Target: bacterial cell division inhibitor, MKIYSLHSFQKLPISMQEAWDFLSDPRNLKTITPDYMGFEILSGGDRPMFPGQIIQYIVTPVAGIKTKWVTEITHVKEGEYFVDEQRFGPYALWHHKHFIKPVKGGVEMEDIIDYKLPFGVLGQLGHPILVKPKLKEIFDYRKHKLIELFGEYTGKELESERTLKQDVLN

Starting binder: GPNGPGGIYYALKELPKIVLRTYKEYKEYGLTQEEFLRRTVKAIRKEFPEVSEDSLEAFRKVFRENFERVKEYLANQ

Co-folded model of the target and the binder:
Amino acid sequence: MKIYSLHSFQKLPISMQEAWDFLSDPRNLKTITPDYMGFEILSGGDRPMFPGQIIQYIVTPVAGIKTKWVTEITHVKEGEYFVDEQRFGPYALWHHKHFIKPVKGGVEMEDIIDYKLPFGVLGQLGHPILVKPKLKEIFDYRKHKLIELFGEYTGKELESERTLKQDVLN
Amino acid sequence: GPNGPGGIYYALKELPKIVLRTYKEYKEYGLTQEEFLRRTVKAIRKEFPEVSEDSLEAFRKVFRENFERVKEYLANQ
């Protein structure tokens, strides 16, 4: 049994609250997912995130065949991290941890995905040619889109950091 | 070609078919492991022309490392 792991890190020039508000709303997942995936939320995404939440998506491949993906949110620590797990979908296992932490001038986002492919050893053969390159493409798109939305991280003090310092001193 | 998670799912369904076809040739013609692999890679290039040479080399490594498991899996198909 082969379990693969993907780690992705990205710094963004936004506050922890901005990052949490964006990441914790499943409706925002579509904006950072490539258009060709045909991502649509069917149910469960129109309420605050909580442990045990079931969210259903439809993903329409280019050929028009709809694939359902059912996610459970298993853990939530407000403003710090959450975990989602596939309950139904294309992987034999899909477990995704989402972390944020403060850094000077913004936040660092960390994604840890543990996954297992279907079809036993033949699925494992598909990892280097099909799965790994496609996941890289999806996460590269996500990183690029987040820069479009929030700007490029530079390490410079944020406006919100300056305002907070001013309020404390005054 | 399909580009989304459904495209990955379709591709994962097509790969076993490719391997099974070349496995039948392997058995029928008494091919070596390396000739089985070469035919499989040729079929992969035809089906998935966007796959890089680095990805194909990684595929060859996984295939060689798991060849007995691949044969066992295919014999039960």
């Amino acid at each position: 049994m082969k379990i693969y792991s993907l780690h992705s890190f990205q710094k963004l020039p936004i506050s922890m609250q901005e990052a949490w508000d964006f990441l914790s709303d499943p409706r925002n997942l579509k904006t950072i997912t490539p258009d060709y995936m045909g991502f649509e939320i069917l149910s469960g995404g129109d309420r605050p995130m909580f442990p045990g939440q079931i969210i259903q998506y439809i993903v329409t491949p280019v050929a028009g065949i709809k694939t359902k993906w059912v996610t459970e949110i298993t853990h939530v620590k407000e403003g710090e991290y959450f975990v989602d797990e596939q309950r139904f979908g294309p992987y034999a296992l899909w477990h995704h941890k989402h972390f944020i932490k403060p850094v000077k001038g913004g936040v660092e986002m960390e994604d840890i995905i543990d996954y297992k492919l279907p079809f036993g050893v033949l699925g494992q053969l598909g990892h280097p040619i099909l799965v790994k390159p496609k996941l890289k493409e999806i996460f590269d798109y996500r990183k690029h889109k987040l820069i479009e939305l929030f700007g490029e991280y530079t390490g410079k003090e944020l406006e919100s950091e300056r305002t907070l310092k001013q309020d404390v001193l005054n | 070609g399909p580009n989304g998670p459904g495209g990955i799912y379709y591709a994962l369904k097509e790969l076993p078919k490719i391997v099974l076809r070349t496995y039948k040739e392997y058995k029928e013609y008494g091919l070596t492991q390396e000739e089985f692999l070469r035919r499989t890679v040729k079929a992969i290039r035809k089906e998935f022309p966007e796959v890089s040479e680095d990805s194909l080399e990684a595929f060859r490594k996984v295939f060689r490392e798991n060849f007995e498991r691949v044969k066992e899996y295919l014999a039960n198909q």

All structures here are computed, and every effect on binding is inferred from those models rather than measured.

## Variant 1: P2R

Problem: What does P2R do near the start of the binder's first helix?

Solution: It is predicted to be neutral. Proline only grazes target V62 and arginine finds no lasting partner, so little appears to be at stake. The starting design remains the baseline.

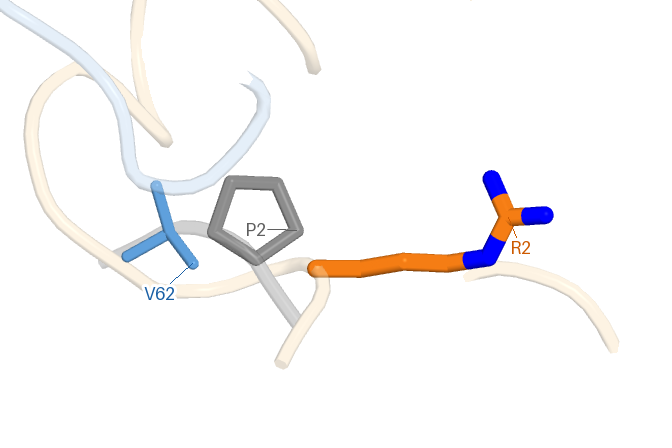
Binder replacement P2R near target V62, with the old side chain gray, the new one orange and target residues blue. Throughout, dashed lines are the polar contacts of just the one model drawn; the description keeps to bonds found in a majority of the models.

## Variant 2: P5A, F59I, R69L

Problem: How do P5A in helix 1 and F59I and R69L in helix 3 fare together?

Solution: They are predicted to be strongly deleterious and are dropped. In the baseline, P5 touches target M37 and V59, F59 lies against target L125 and I129, and R69 meets target V121 and hydrogen-bonds to Q124. The variant has no reliable modelled placement, and the blame cannot be divided from this result.

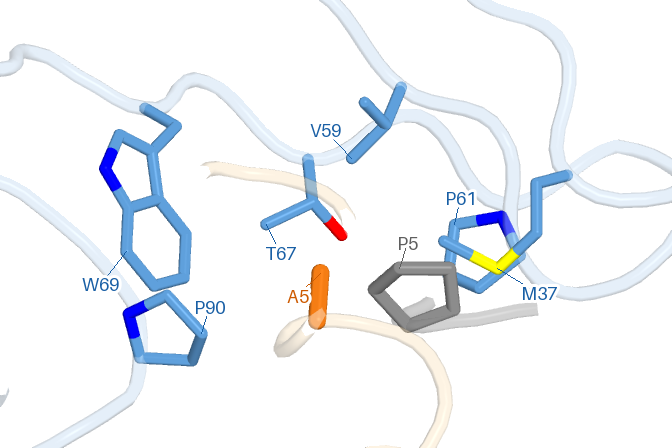
P5A with target M37, V59 and W69.

## Variant 3: I8V, L56I, N66H

Problem: What follows from I8V in helix 1 with L56I and N66H in helix 3?

Solution: This is a poorer predicted binder, so the baseline stands. Positions 8, 56 and 66 keep their respective target neighbors, K134, I129 (faintly) and V121. The contacts do not explain the decline.

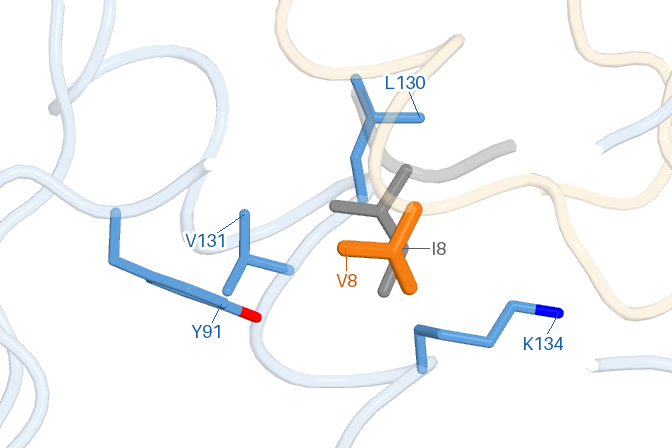
I8V among target Y91, L130, V131 and K134.

## Variant 4: L15Q, I44L, F59I

Problem: What happens with one replacement in each helix, L15Q, I44L and F59I?

Solution: The set is expected to reduce affinity sharply and is discarded. All three original residues touch target I129, with L15 also reaching L125 and L130, and F59 reaching L125. Disturbing this shared hydrophobic cluster may be why no dependable binding arrangement emerges.

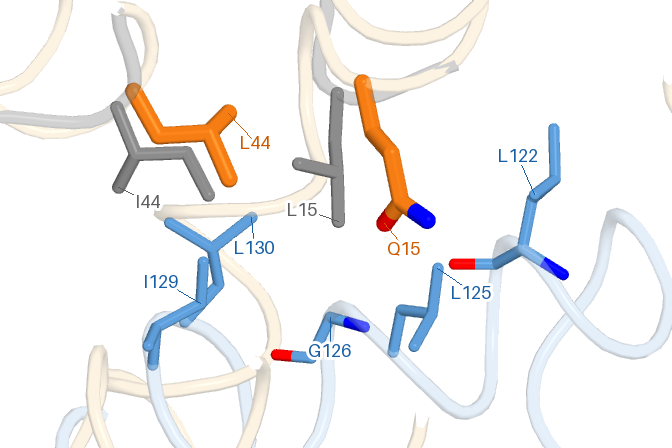
L15Q and I44L, overlaid on the baseline pose, near target L125, I129 and L130.

## Variant 5: N3P, L56F, R69I

Problem: Does combining N3P, L56F and R69I change predicted binding?

Solution: The combination is predicted to be neutral and is not kept. Position 3 trades a backbone hydrogen bond to target K134 for contact with W69, and F56 settles against target I129. I69 retains target V121 but loses the bond to Q124, while binder G1 gains a backbone bond to target D84. Gains and losses may cancel.

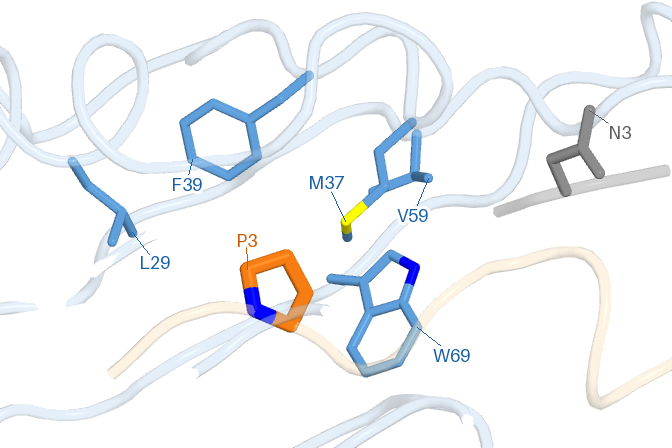
N3P near target M37, F39 and W69, with the old binder overlaid on the new pose.

## Variant 6: N3W

Problem: What does the large aromatic replacement N3W do?

Solution: No real change in affinity is expected, and the baseline stays. In place of the backbone bond to target K134, tryptophan contacts L29, W94, H96, I138, F139 and R142, and hydrogen-bonds to H96. More contacts need not mean better predicted binding.

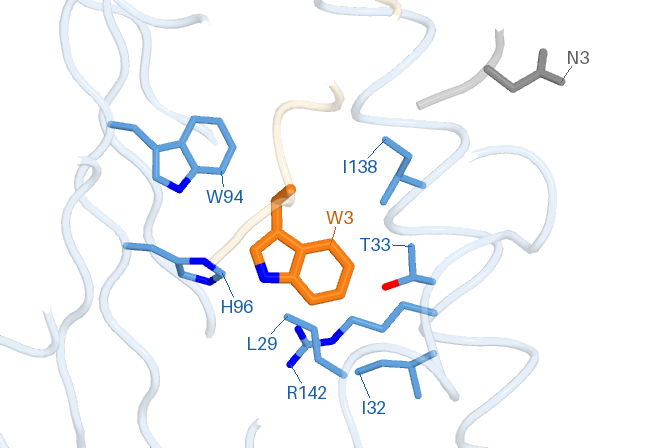
N3W near target L29, W94, H96 and I138, with the old binder overlaid on the new pose.

## Variant 7: I44S

Problem: How does helix 2 respond to I44S?

Solution: A steep fall in affinity is expected, and serine is rejected. Isoleucine rests against target I129, whereas the variant cannot be placed with confidence. A small polar side chain probably cannot cover that greasy residue, and may also support the binder's fold less well.

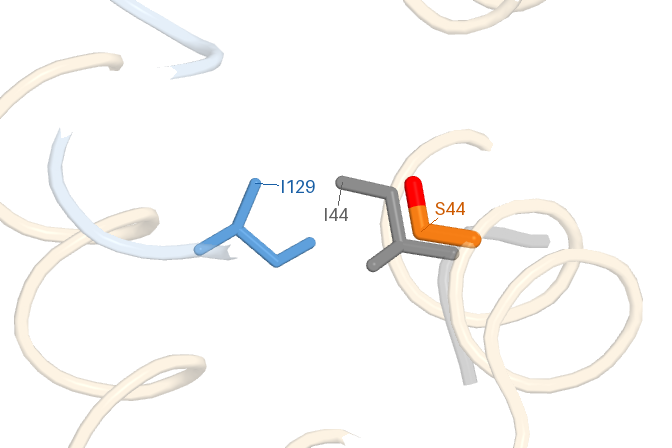
I44S beside target I129.

## Variant 8: F59I

Problem: What is the effect of F59I by itself?

Solution: It is predicted to be severely deleterious and is not adopted. Phenylalanine spans target L125 and I129; with isoleucine, the model finds no trustworthy pose. Both are hydrophobic, so the ring's reach and shape probably matter. This replacement could alone account for variants 2 and 4.

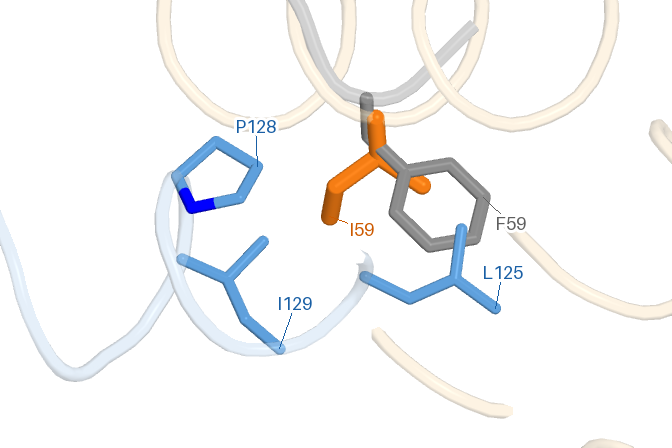
F59I facing target L125, P128 and I129.

## Variant 9: F59Y

Problem: And what of F59Y at the same position?

Solution: Tyrosine gives a poorer predicted binder, though the drop is smaller than with isoleucine. The ring still meets target L125 and I129, but binder L15 loses L125, and new contacts with target D84 and L135 do not compensate. The hydroxyl may crowd a nonpolar cluster. F59 stays.

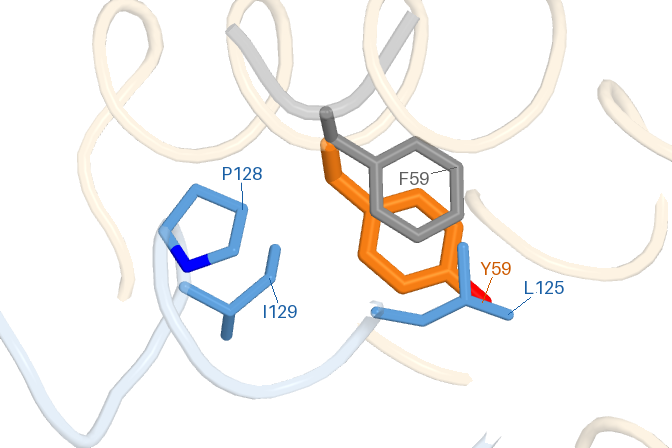
F59Y facing target L125, P128 and I129.

## Variant 10: K13E, A58S, F59I

Problem: How does F59I fare alongside K13E in helix 1 and A58S in helix 3?

Solution: The variant is a far poorer predicted binder and is set aside. Originally K13 touches target F119, A58 touches P128, and F59 touches L125 and I129. The new pose is too uncertain to read. Since F59I alone does as much, little is learned about its companions.

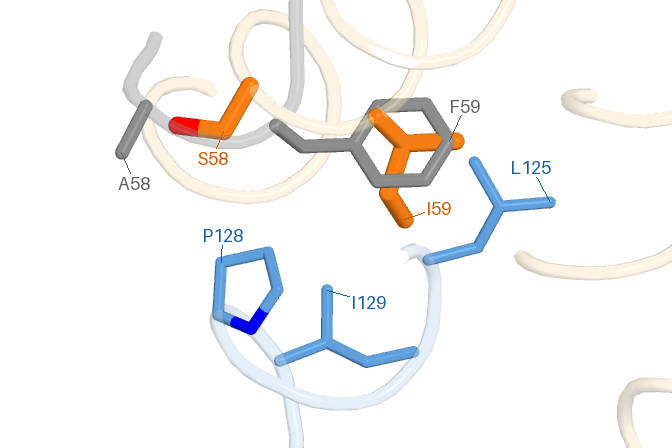
F59I and A58S near target L125, P128 and I129.

## Variant 11: L15Q

Problem: What does L15Q do on its own?

Solution: It is expected to reduce affinity, so leucine remains. Glutamine keeps target L125 and L130, adds G126 and hydrogen-bonds to the L122 backbone, but gives up I129. Binder R69 also loses its bond to target Q124. The new hydrogen bond apparently does not repay putting an amide in a hydrophobic patch.

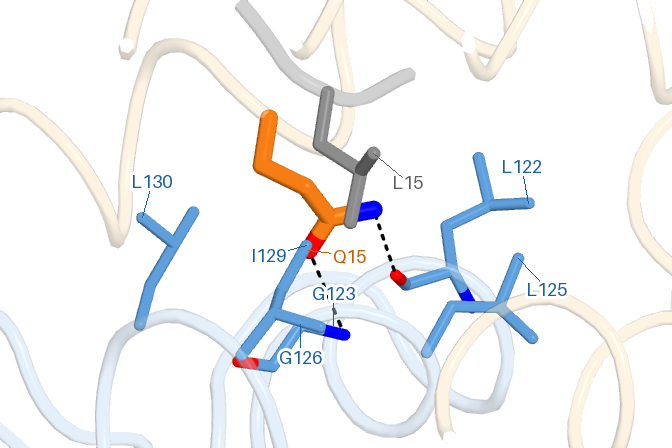
L15Q among target L122, L125, G126, I129 and L130.

## Variant 12: N3H, T22I, R69E

Problem: What comes of N3H and T22I in helix 1 with R69E in helix 3?

Solution: Together they are predicted to be beneficial and form the new baseline. H3 preserves the backbone bond to target K134, position 22 has no stable target partner before or after, and E69 keeps target V121 while losing the bond to Q124. These contacts do not explain the gain, and no single replacement can be credited.

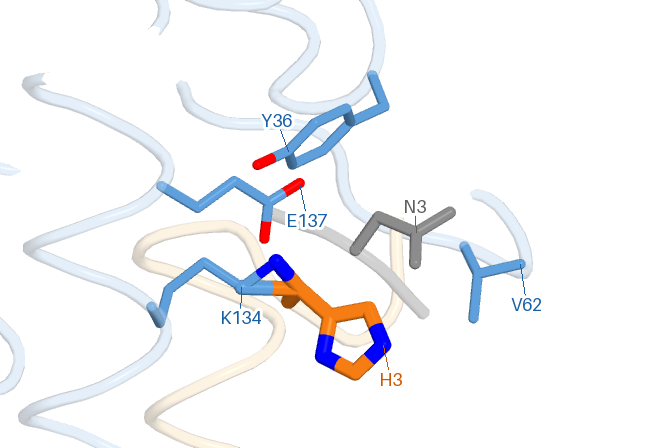
N3H near target Y36, K134 and E137.

## Variant 13: H3M, G6Q, L15A

Problem: How does helix 1 take H3M, G6Q and L15A?

Solution: They are expected to reduce affinity greatly and are not retained. M3 exchanges the backbone bond to target K134 for contact with I138, and Q6 leans on target P61, which glycine only brushed. A15 loses target L125 and I129 and scarcely reaches L130. That lost coverage is a plausible cause, though it is not isolated.

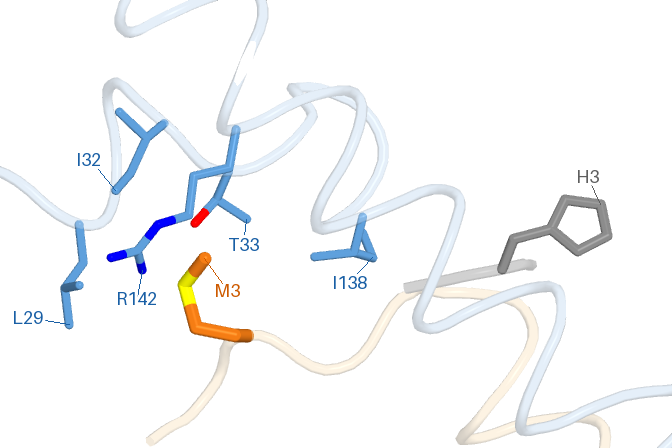
H3M near target L29, T33 and I138, with the old binder overlaid on the new pose.

## Variant 14: A58D

Problem: What does A58D, which adds a charge to helix 3, do?

Solution: It is expected to enhance affinity and joins the baseline. Alanine sits against target P128, while aspartate only skims it. No new contact accounts for the benefit; a charged group may simply suit this position at the interface's edge.

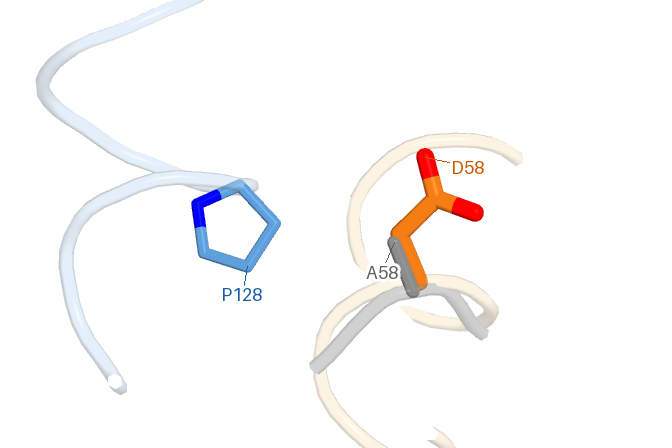
A58D beside target P128.

## Variant 15: L15S

Problem: How does the baseline respond to L15S?

Solution: The predicted effect is strongly deleterious, and leucine is kept. Serine only brushes target G126 and L130, leaving L125 and I129 behind. It seems too short and polar for this patch, even though binder L12 gains target L117.

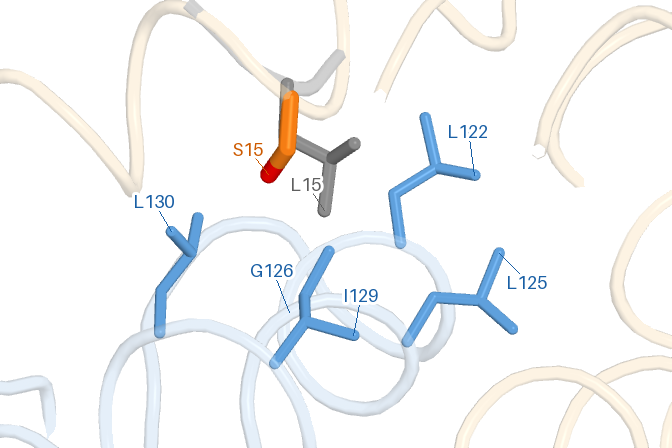
L15S near target L125, G126, I129 and L130.

## Variant 16: L15E

Problem: What about the longer, charged L15E?

Solution: This is a much poorer predicted binder, leaving the baseline unchanged. Glutamate reaches target L125 and G126 but loses I129 and L130. Burying a charge probably costs more than burying glutamine's neutral amide, so position 15 appears to need both bulk and nonpolar character.

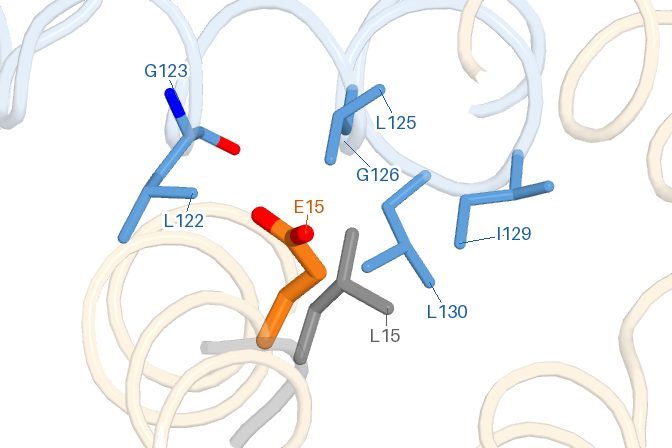
L15E near target L125, G126, I129 and L130.

## Variant 17: P2M, I44F, S55V

Problem: What results from P2M, I44F and S55V, one in each helix?

Solution: A large loss of affinity is expected, and none is carried forward. In the baseline, P2 touches target Y57, I44 and S55 touch I129, and S55 hydrogen-bonds to the target's P128 backbone. The variant has no credible pose. Valine lacks serine's hydroxyl and phenylalanine may crowd the cluster, but neither is tested alone.

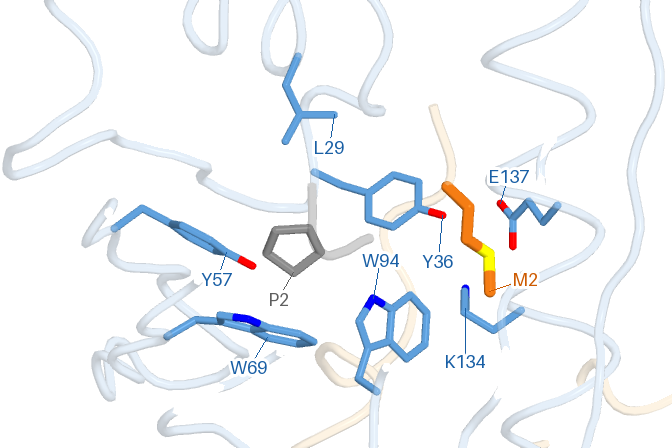
P2M, overlaid on the baseline pose, near target Y36, Y57 and W69.

## Variant 18: P5Y

Problem: What does P5Y do early in helix 1?

Solution: It yields a better predicted binder and becomes the baseline. Proline only skirts target V59, W69 and Y91, whereas tyrosine nestles against V59, P61, T67, W69 and P90. The pose shifts: binder G4 gains a backbone bond to target Y91, I8 moves from target K134 to P90 and L117, and binder Y9 and P16 lose target P90 and F119, respectively. The broad ring probably fills a largely nonpolar site that proline left open.

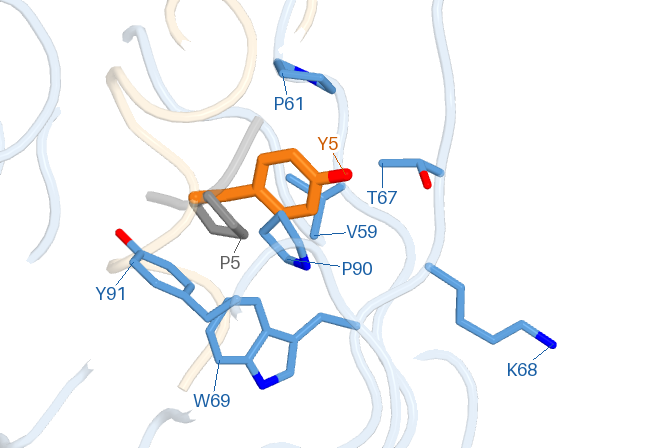
P5Y among target V59, P61, T67, W69 and P90.

## What this target wants

The best design carries N3H, P5Y, T22I, A58D and R69E. It is a far better predicted binder than the start, with a confidently modelled interface.

Final binder: GPHGYGGIYYALKELPKIVLRIYKEYKEYGLTQEEFLRRTVKAIRKEFPEVSEDSLEDFRKVFRENFEEVKEYLANQ

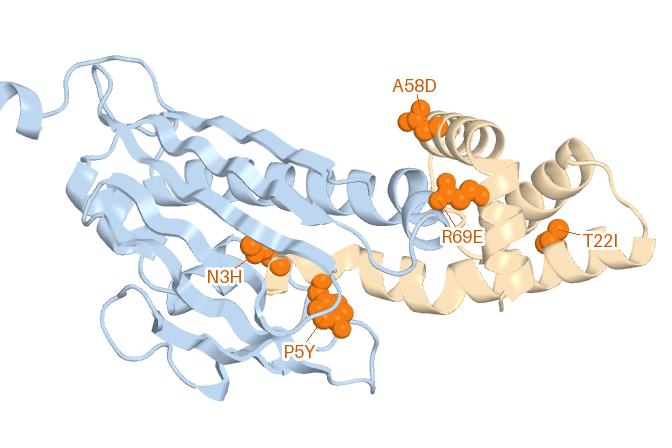
The final complex, target pale blue and binder pale orange, with side chains that differ from the start as orange spheres.

The predictions favor close hydrophobic coverage of target L125, I129 and L130, supplied by leucine at binder position 15, isoleucine at 44 and phenylalanine at 59. They also favor tyrosine at 5, against target V59, W69 and P90, and aspartate at 58 on the rim. Binder I8, L12 and Y73 extend the nonpolar contact and S55 bonds to the target backbone, though none is tested alone. Positions 3 and 69 accept varied side chains.

The models argue against small, polar or charged residues at 15, serine at 44, and either losing the ring at 59 or adding a hydroxyl to it.